A tryptophan sits on one of the target's helices, sharing a patch of surface with several methionines and a few charged side chains. The target is a ferritin/DPS domain-containing protein, and the binder is a helical miniprotein of 74 residues. Every structure here is computed, and every change in binding is a prediction rather than a measurement.

Target sequence: MVSNSASGRRKKEVIMATPAINIGIEENARVEIADGVSRVLADSYSLYLKTHNFHWNVTGPMFNSLHNMFEEQYTELATAVDDIAERIRALGARAPGSYSEYAKLTSIPEESSTPDAQEMIRQLVTGHEIVARTAREVFATADEAHDEPTADLLTERMQLHEKTAWMLRSMLE

Starting binder: EGVFLKLFAGEITIEEMRRELKAFFERNRPYFEANPGLAEEFFDYFEKYLYRQDPERAEEFAREFREAYREFLS

Predicted complex (target, then binder):
């Protein structure tokens, strides 16, 4: 891929970079939105790992029910992270895809031990609420730039996480 | 502590379930009144996991949930 020397004779030069993204959202706005959506991705992936961890490690009289519930939750998150990452790509940015990048971006604490079932539920409530808050913050950026597809995605994520958090919280009440 | 946690643990009597579900609906009244289909979503969400664990307990939950919701609406 080749060169842009700006000199006026280049109209017939043939080297073609990937065409610039031209979807009606300015580059500065796309970068800002993509940075925000990258935080949603990191939160979502972190919640996926935590939910997966709890699926493996939950014990006690609620094992069967929680084992299945956590599986459905992390399975949904696995699908969601793909959607979120692809939106970052559609905005023209690289989607972060490493544990070290996620650790720097996420607001969700890691769990490296094995809490009891009630504490697992408590942490998942917190995690779902964190993703909802991050999505809400990024929604404002997307909405300001008229990035309706990103705003739609974030609205769907807020709805899912808020409902899941409420259902998990009801188990603790 | 909550009714759904006790259900999953298998540590709740029918009398306790009735009392706790009634309290659950009252505690969340604004949400259920604002969203007529929400009670069914909530029921489906917990019933399917309970059913996998203990189908007989899931049937008890279904009866008690419906009774509590009917009372909440009256």
């Amino acid at each position: 891929m080749v060169s842009n020397s700006a000199s006026g004779r280049r109209k017939k030069e043939v080297i073609m970079a990937t065409p610039a993204i031209n979807i009606g959202i300015e580059e500065n706005a796309r970068v800002e939105i993509a940075d925000g959506v990258s935080r949603v991705l990191a939160d979502s992936y972190s919640l996926y790992l935590k939910t997966h961890n709890f699926h493996w490690n939950v014990t006690g009289p609620m094992f069967n029910s929680l084992h299945n519930m956590f599986e459905e939750q992390y399975t949904e998150l696995a699908t969601a992270v793909d959607d979120i990452a692809e939106r970052i790509r559609a905005l023209g940015a690289r989607a972060p895809g490493s544990y070290s990048e996620y650790a720097k971006l996420t607001s969700i604490p890691e769990e490296s031990s094995t809490p009891d079932a009630q504490e697992m539920i408590r942490q998942l409530v917190t995690g779902h609420e964190i993703v909802a808050r991050t999505a809400r913050e990024v929604f404002a950026t997307a909405d300001e730039a008229h990035d309706e597809p990103t705003a739609d995605l974030l609205t769907e994520r807020m709805q899912l996480h808020e409902k899941t958090a409420w259902m998990l919280r009801s188990m603790l009440e | 502590e909550g009714v759904f946690l006790k259900l999953f643990a298998g540590e709740i009597t029918i009398e306790e379930m009735r009392r706790e579900l009634k309290a659950f609906f009252e505690r969340n009244r604004p949400y259920f009144e604002a969203n007529p289909g929400l009670a069914e979503e909530f029921f489906d969400y917990f019933e399917k996991y309970l059913y996998r664990q203990d189908p007989e307990r899931a049937e008890e939950f279904a009866r008690e949930f419906r009774e509590a919701y009917r009372e909440f609406l009256s």

That tryptophan is the target's W166, with M62, M69, M167 and M171 nearby. Each variant is compared with the parent sequence, the best design up to that point.

What does Y to D at position 31, in the binder's second helix, do?

Prediction: The substitution is predicted to be helpful. The tyrosine has no steady contact, whereas the aspartate lies against the target's W166, perhaps because a shorter side chain fits better beside the ring. Binder F4 loses target M171 and binder F42 loses target S170, but D31 joins the parent sequence.

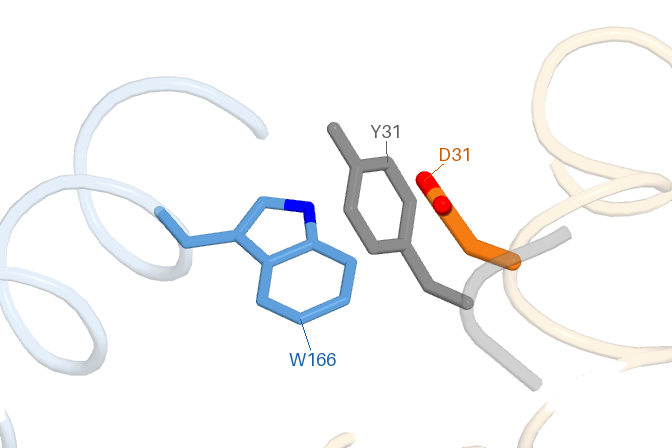
Y to D at position 31 beside target W166, with the old side chain gray, the new one orange and the target's residues blue. Here and below, any dashes link polar atoms that lie close in one sampled model; the text follows the consensus of the predictions, so the two can differ.

How about Y to F at position 45, in the third helix?

Prediction: This is predicted to be harmless, with no real gain. The ring still rests on target M69 and M167, so the lost hydrogen bond to Q73 seems dispensable. The parent sequence keeps its tyrosine.

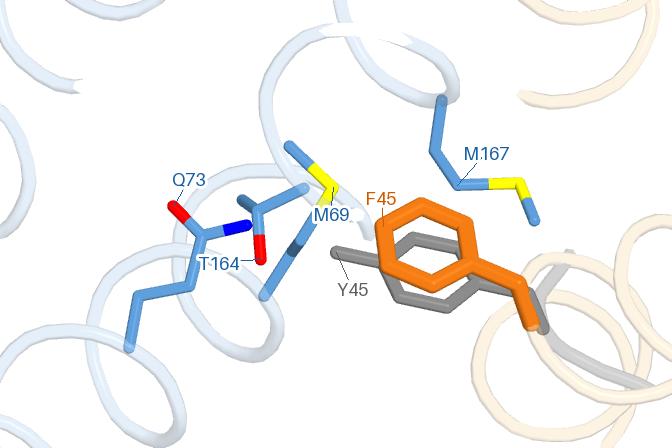
Y to F at position 45, with target M69, Q73, T164 and M167.

What follows from F to W at position 8, L to T at 38 and F to S at 42?

Prediction: The combination is predicted to be severely damaging, and no reliable complex emerges. In the parent sequence, first-helix F8 nestles among target M62, S65, L66, M69 and M171, while binder L38 and F42 cover the target's W166. Crowding the first site or making the second more polar could be responsible.

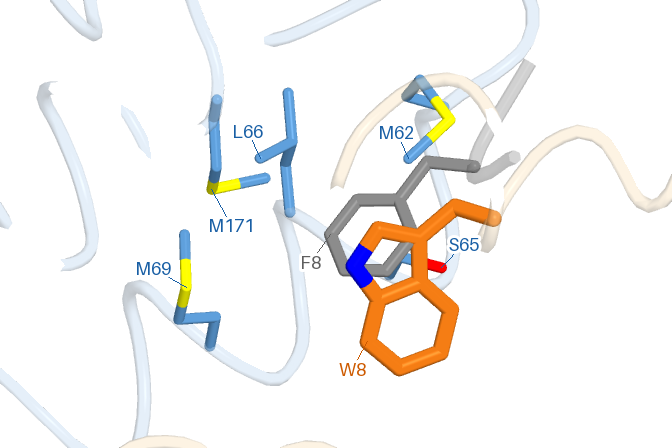
F to W at position 8, with target M62, S65, L66, M69 and M171.

Take F to Y at position 4, F to V at 46 and R to T at 52: what happens?

Prediction: Together they are predicted to be harmful. Binder residue 4 shifts from target S170 to M171, and T52 hydrogen-bonds to target N68, which the arginine leaned on. Binder V46 loses the phenylalanine's hold on target M69, M167 and M171, a plausible cost, though not one tested alone.

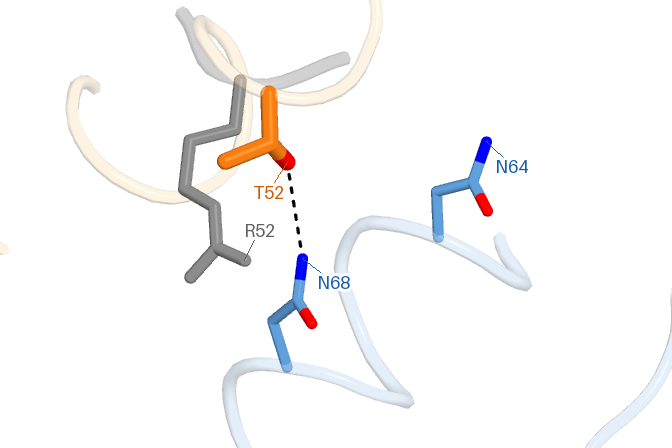
R to T at position 52, with target N64 and N68.

What about G to K at position 2, F to W at 8 and A to M at 9?

Prediction: This variant is predicted to be very harmful and cannot be placed with confidence. All the new side chains are larger, where binder G2 made a backbone hydrogen bond to target M171 and binder A9 sat against target P61 and M62. Suspicion falls on W8 again, without singling it out.

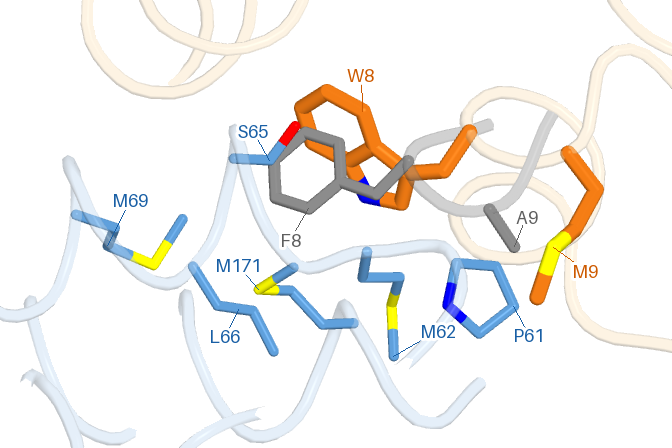
F to W at position 8 and A to M at 9, with target P61, M62, S65, L66, M69 and M171.

How does the binder fare with L to W at position 5, F to Y at 42 and Y to L at 49?

Prediction: The set is predicted to be highly damaging. Binder W5 keeps the leucine's contacts with target M62, Q118, I121 and M171 and adds A117, while binder Y42 adds target S170. But binder F8 loses target L66 and M69, suggesting that the extra bulk displaces the first helix. Binder L49 also gives up target S65 and E72.

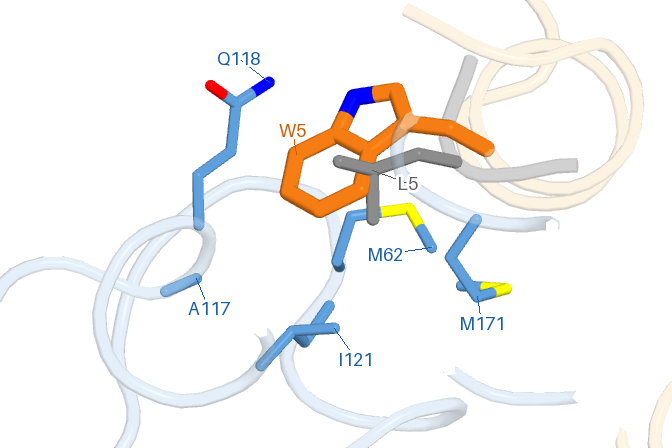
L to W at position 5, with target M62, A117, Q118, I121 and M171.

What comes of F to Q at position 4, D to M at 31 and K to Y at 48?

Prediction: These are predicted to be strongly harmful, leaving no dependable binding pose. They remove a ring from beside target S170, the aspartate from W166 and a salt bridge from E72. Which loss matters most is unclear.

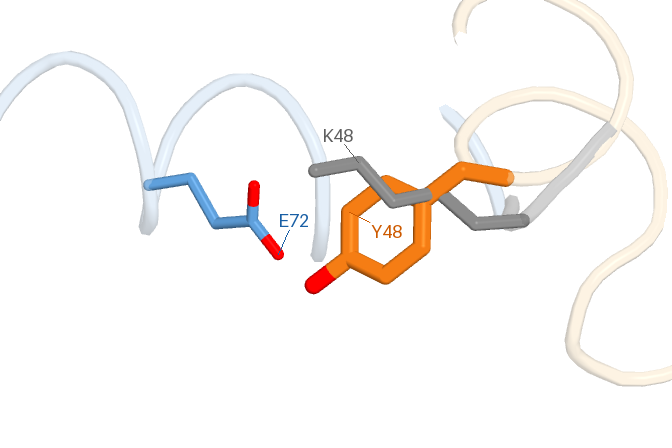
K to Y at position 48 near target E72, with the variant laid onto the earlier design's pose.

And A to L at position 9, N to S at 28 and E to D at 41?

Prediction: The trio is predicted to be very damaging. Binder D41 preserves the salt bridge to target K163, and residue 28 merely trades a glancing contact with target E173 for one with W166. Binder L9 keeps target P61 but loses M62, and binder G2, L5 and F8 all shed contacts, so the leucine may push that end of the binder away.

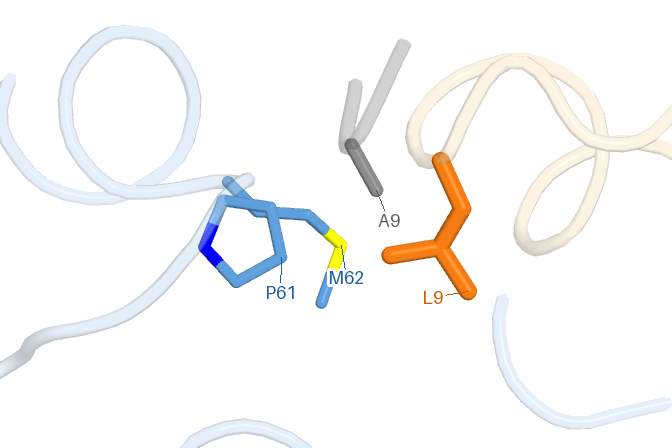
A to L at position 9, with target P61 and M62.

What is the effect of E to D at position 20, N to R at 28 and R to A at 70?

Prediction: This combination is predicted to be advantageous, and all of it is carried forward. Binder positions 20 and 70 make no steady contact before or after. Binder R28 forms a salt bridge with target E173, but its neighbor R27 loses one, so the contacts do not clearly explain the gain.

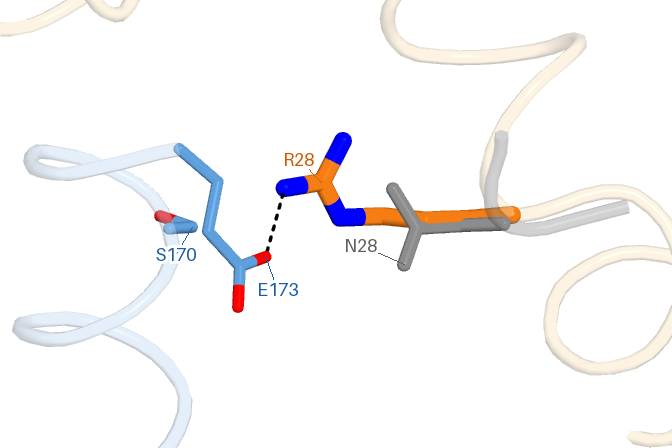
N to R at position 28, with target S170 and E173.

What if G goes to S at position 2, F to V at 42 and Y to F at 49?

Prediction: The variant is predicted to be helpful and becomes the parent sequence. Binder S2 hydrogen-bonds to the backbone of target S170 and touches M171. Binder V42 still meets target W166 and M167, and its smaller size may be what lets binder F24 and R28 reach W166. Binder F49 loses a hydrogen bond to target E72 but stays against N68, M69 and E72.

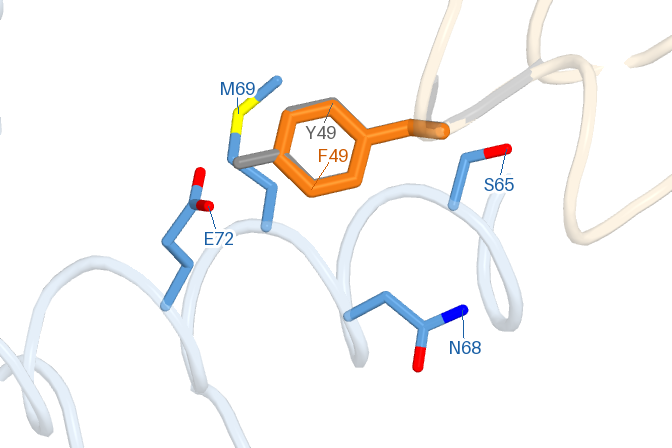
Y to F at position 49, with target S65, N68, M69 and E72.

How do E to M at position 1, R to N at 28 and Y to F at 45 work together?

Prediction: They are predicted to be advantageous, and all are kept. Binder M1 only grazes the target, giving up a hydrogen bond to its Q118. Binder N28 stays on target W166 and replaces the salt bridge to E173 with a hydrogen bond. Binder F45 again loses target Q73, while binder L5 gains target I121. Since Y to F alone was neutral earlier, the benefit may depend on its company.

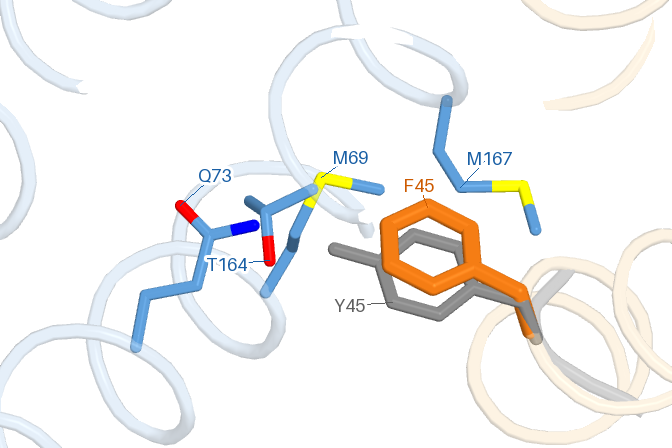
Y to F at position 45, with target M69, Q73, T164 and M167.

What about S to D at position 2, F to S at 8 and F to L at 45?

Prediction: The changes are predicted to be severely harmful, with no trustworthy complex. Serine probably leaves the hydrophobic hollow around binder position 8 unfilled. Leucine offers less surface to target M69 and M167, and aspartate brings negative charge near the target's E173.

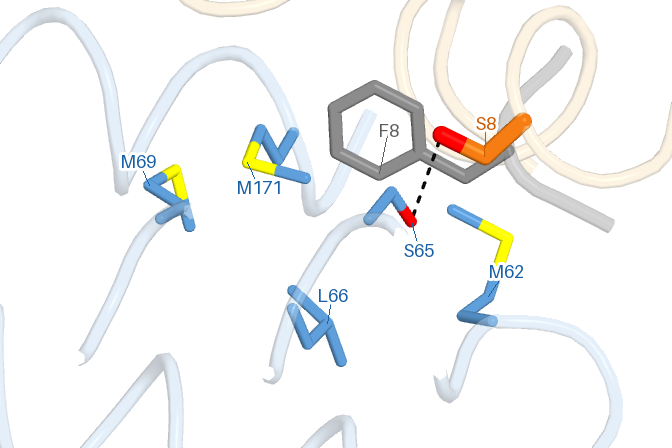
F to S at position 8, with target M62, S65, L66, M69 and M171.

What does F to W at position 46 do alone?

Prediction: It is predicted to be damaging. The larger ring keeps target M171 and adds M167, but binder L5 loses target I121 and binder F8 loses target M69. The bulk seems to unsettle packing next door.

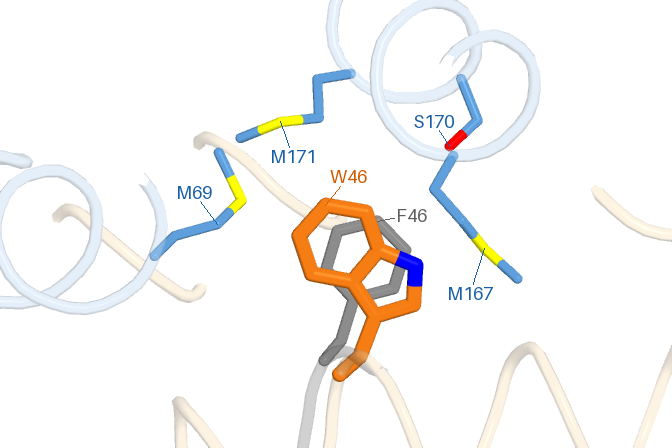
F to W at position 46, with target M69, M167, S170 and M171.

And K to S at position 48?

Prediction: This substitution is predicted to be tolerated, leaving things about level, and it is not adopted. The lysine's salt bridge to target E72 disappears, but binder R52 forms one instead, which may compensate.

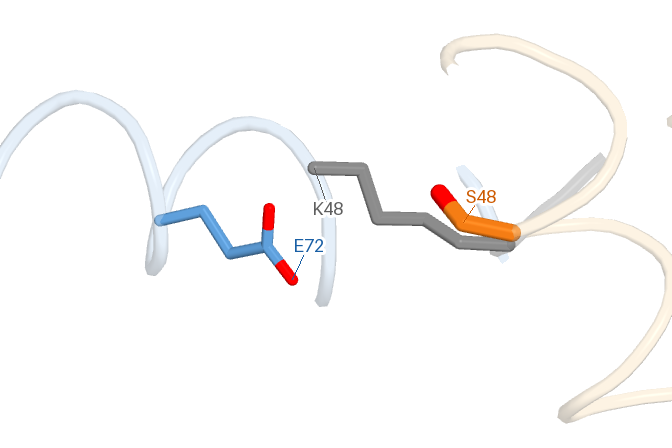
K to S at position 48, with target E72.

What results from V to F at position 42, F to Y at 45 and E to A at 67?

Prediction: The variant is predicted to be harmful. Binder F42 regains target S170 and binder Y45 regains target Q73, while position 67 stays clear of the interface. However, binder F24 and N28 leave the target's W166, and binder D31 loses a hydrogen bond to it. The larger residue at 42 may crowd them out.

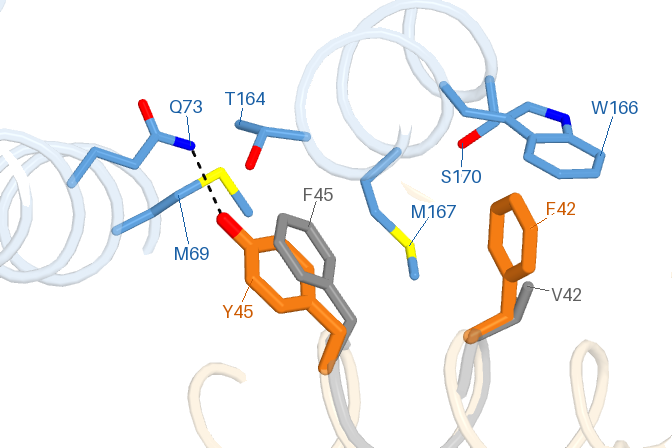
F to Y at position 45 and V to F at 42, with target M69, Q73, T164, W166, M167 and S170.

What do D to V at position 31, F to W at 32 and F to R at 45 do?

Prediction: They are predicted to be extremely damaging, and no convincing pose is found. Valine cannot make the aspartate's hydrogen bond to target W166, and tryptophan enlarges a residue that only brushed it. Arginine puts a charge where a ring met target M69 and M167. Any of these could contribute.

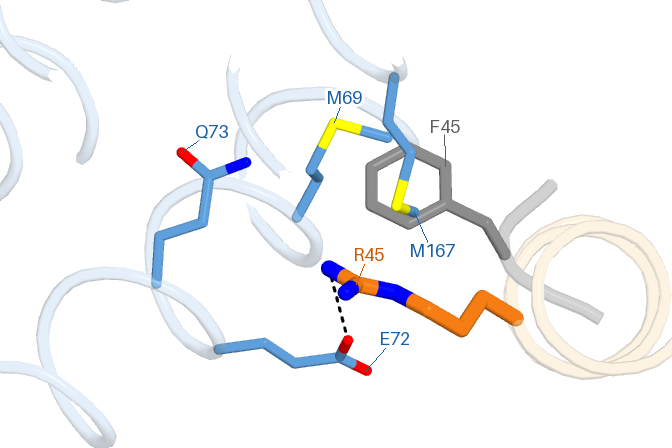
F to R at position 45, with target M69, E72, Q73 and M167.

The best design overall carries M1, S2, D20, D31, V42, F45, F49 and A70, with position 28 back to asparagine. Its modelled interface is confident, and it is predicted to bind far better than the starting binder.

Final binder: MSVFLKLFAGEITIEEMRRDLKAFFERNRPDFEANPGLAEEVFDFFEKFLYRQDPERAEEFAREFREAYAEFLS

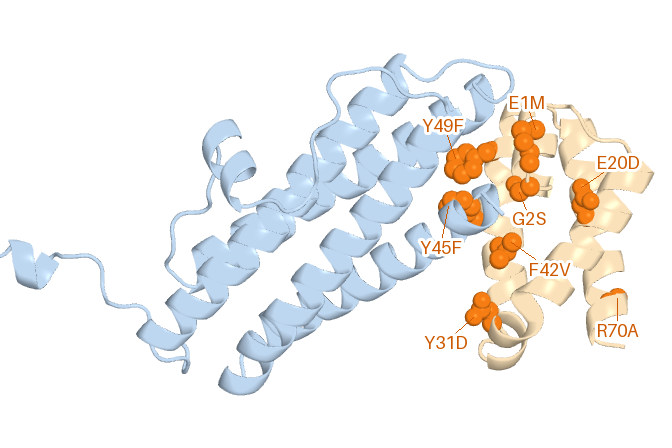
The whole final complex, with the target pale blue, the binder pale orange and side chains that differ from the start as orange spheres.

The predictions favor hydrophobic side chains of the right size against this target's methionines: leucine at binder position 5, phenylalanine at 8 and 46, and aromatic rings at 45 and 49, where hydroxyls appear unnecessary. Around target W166, they favor aspartate at binder position 31 and a compact valine at 42, alongside F24, N28 and L38. At the edges, they favor small residues at binder positions 2 and 9. Salt bridges to target K163, E173 and E72 complete the interface, though the lysine at binder position 48 seems replaceable.

The predictions disfavor tryptophan at binder position 46, the one enlargement tested alone. With less certainty, because other substitutions came along, they also disfavor extra bulk at 5, 8 and 9, much smaller residues at 8 and 46, and charge at 45.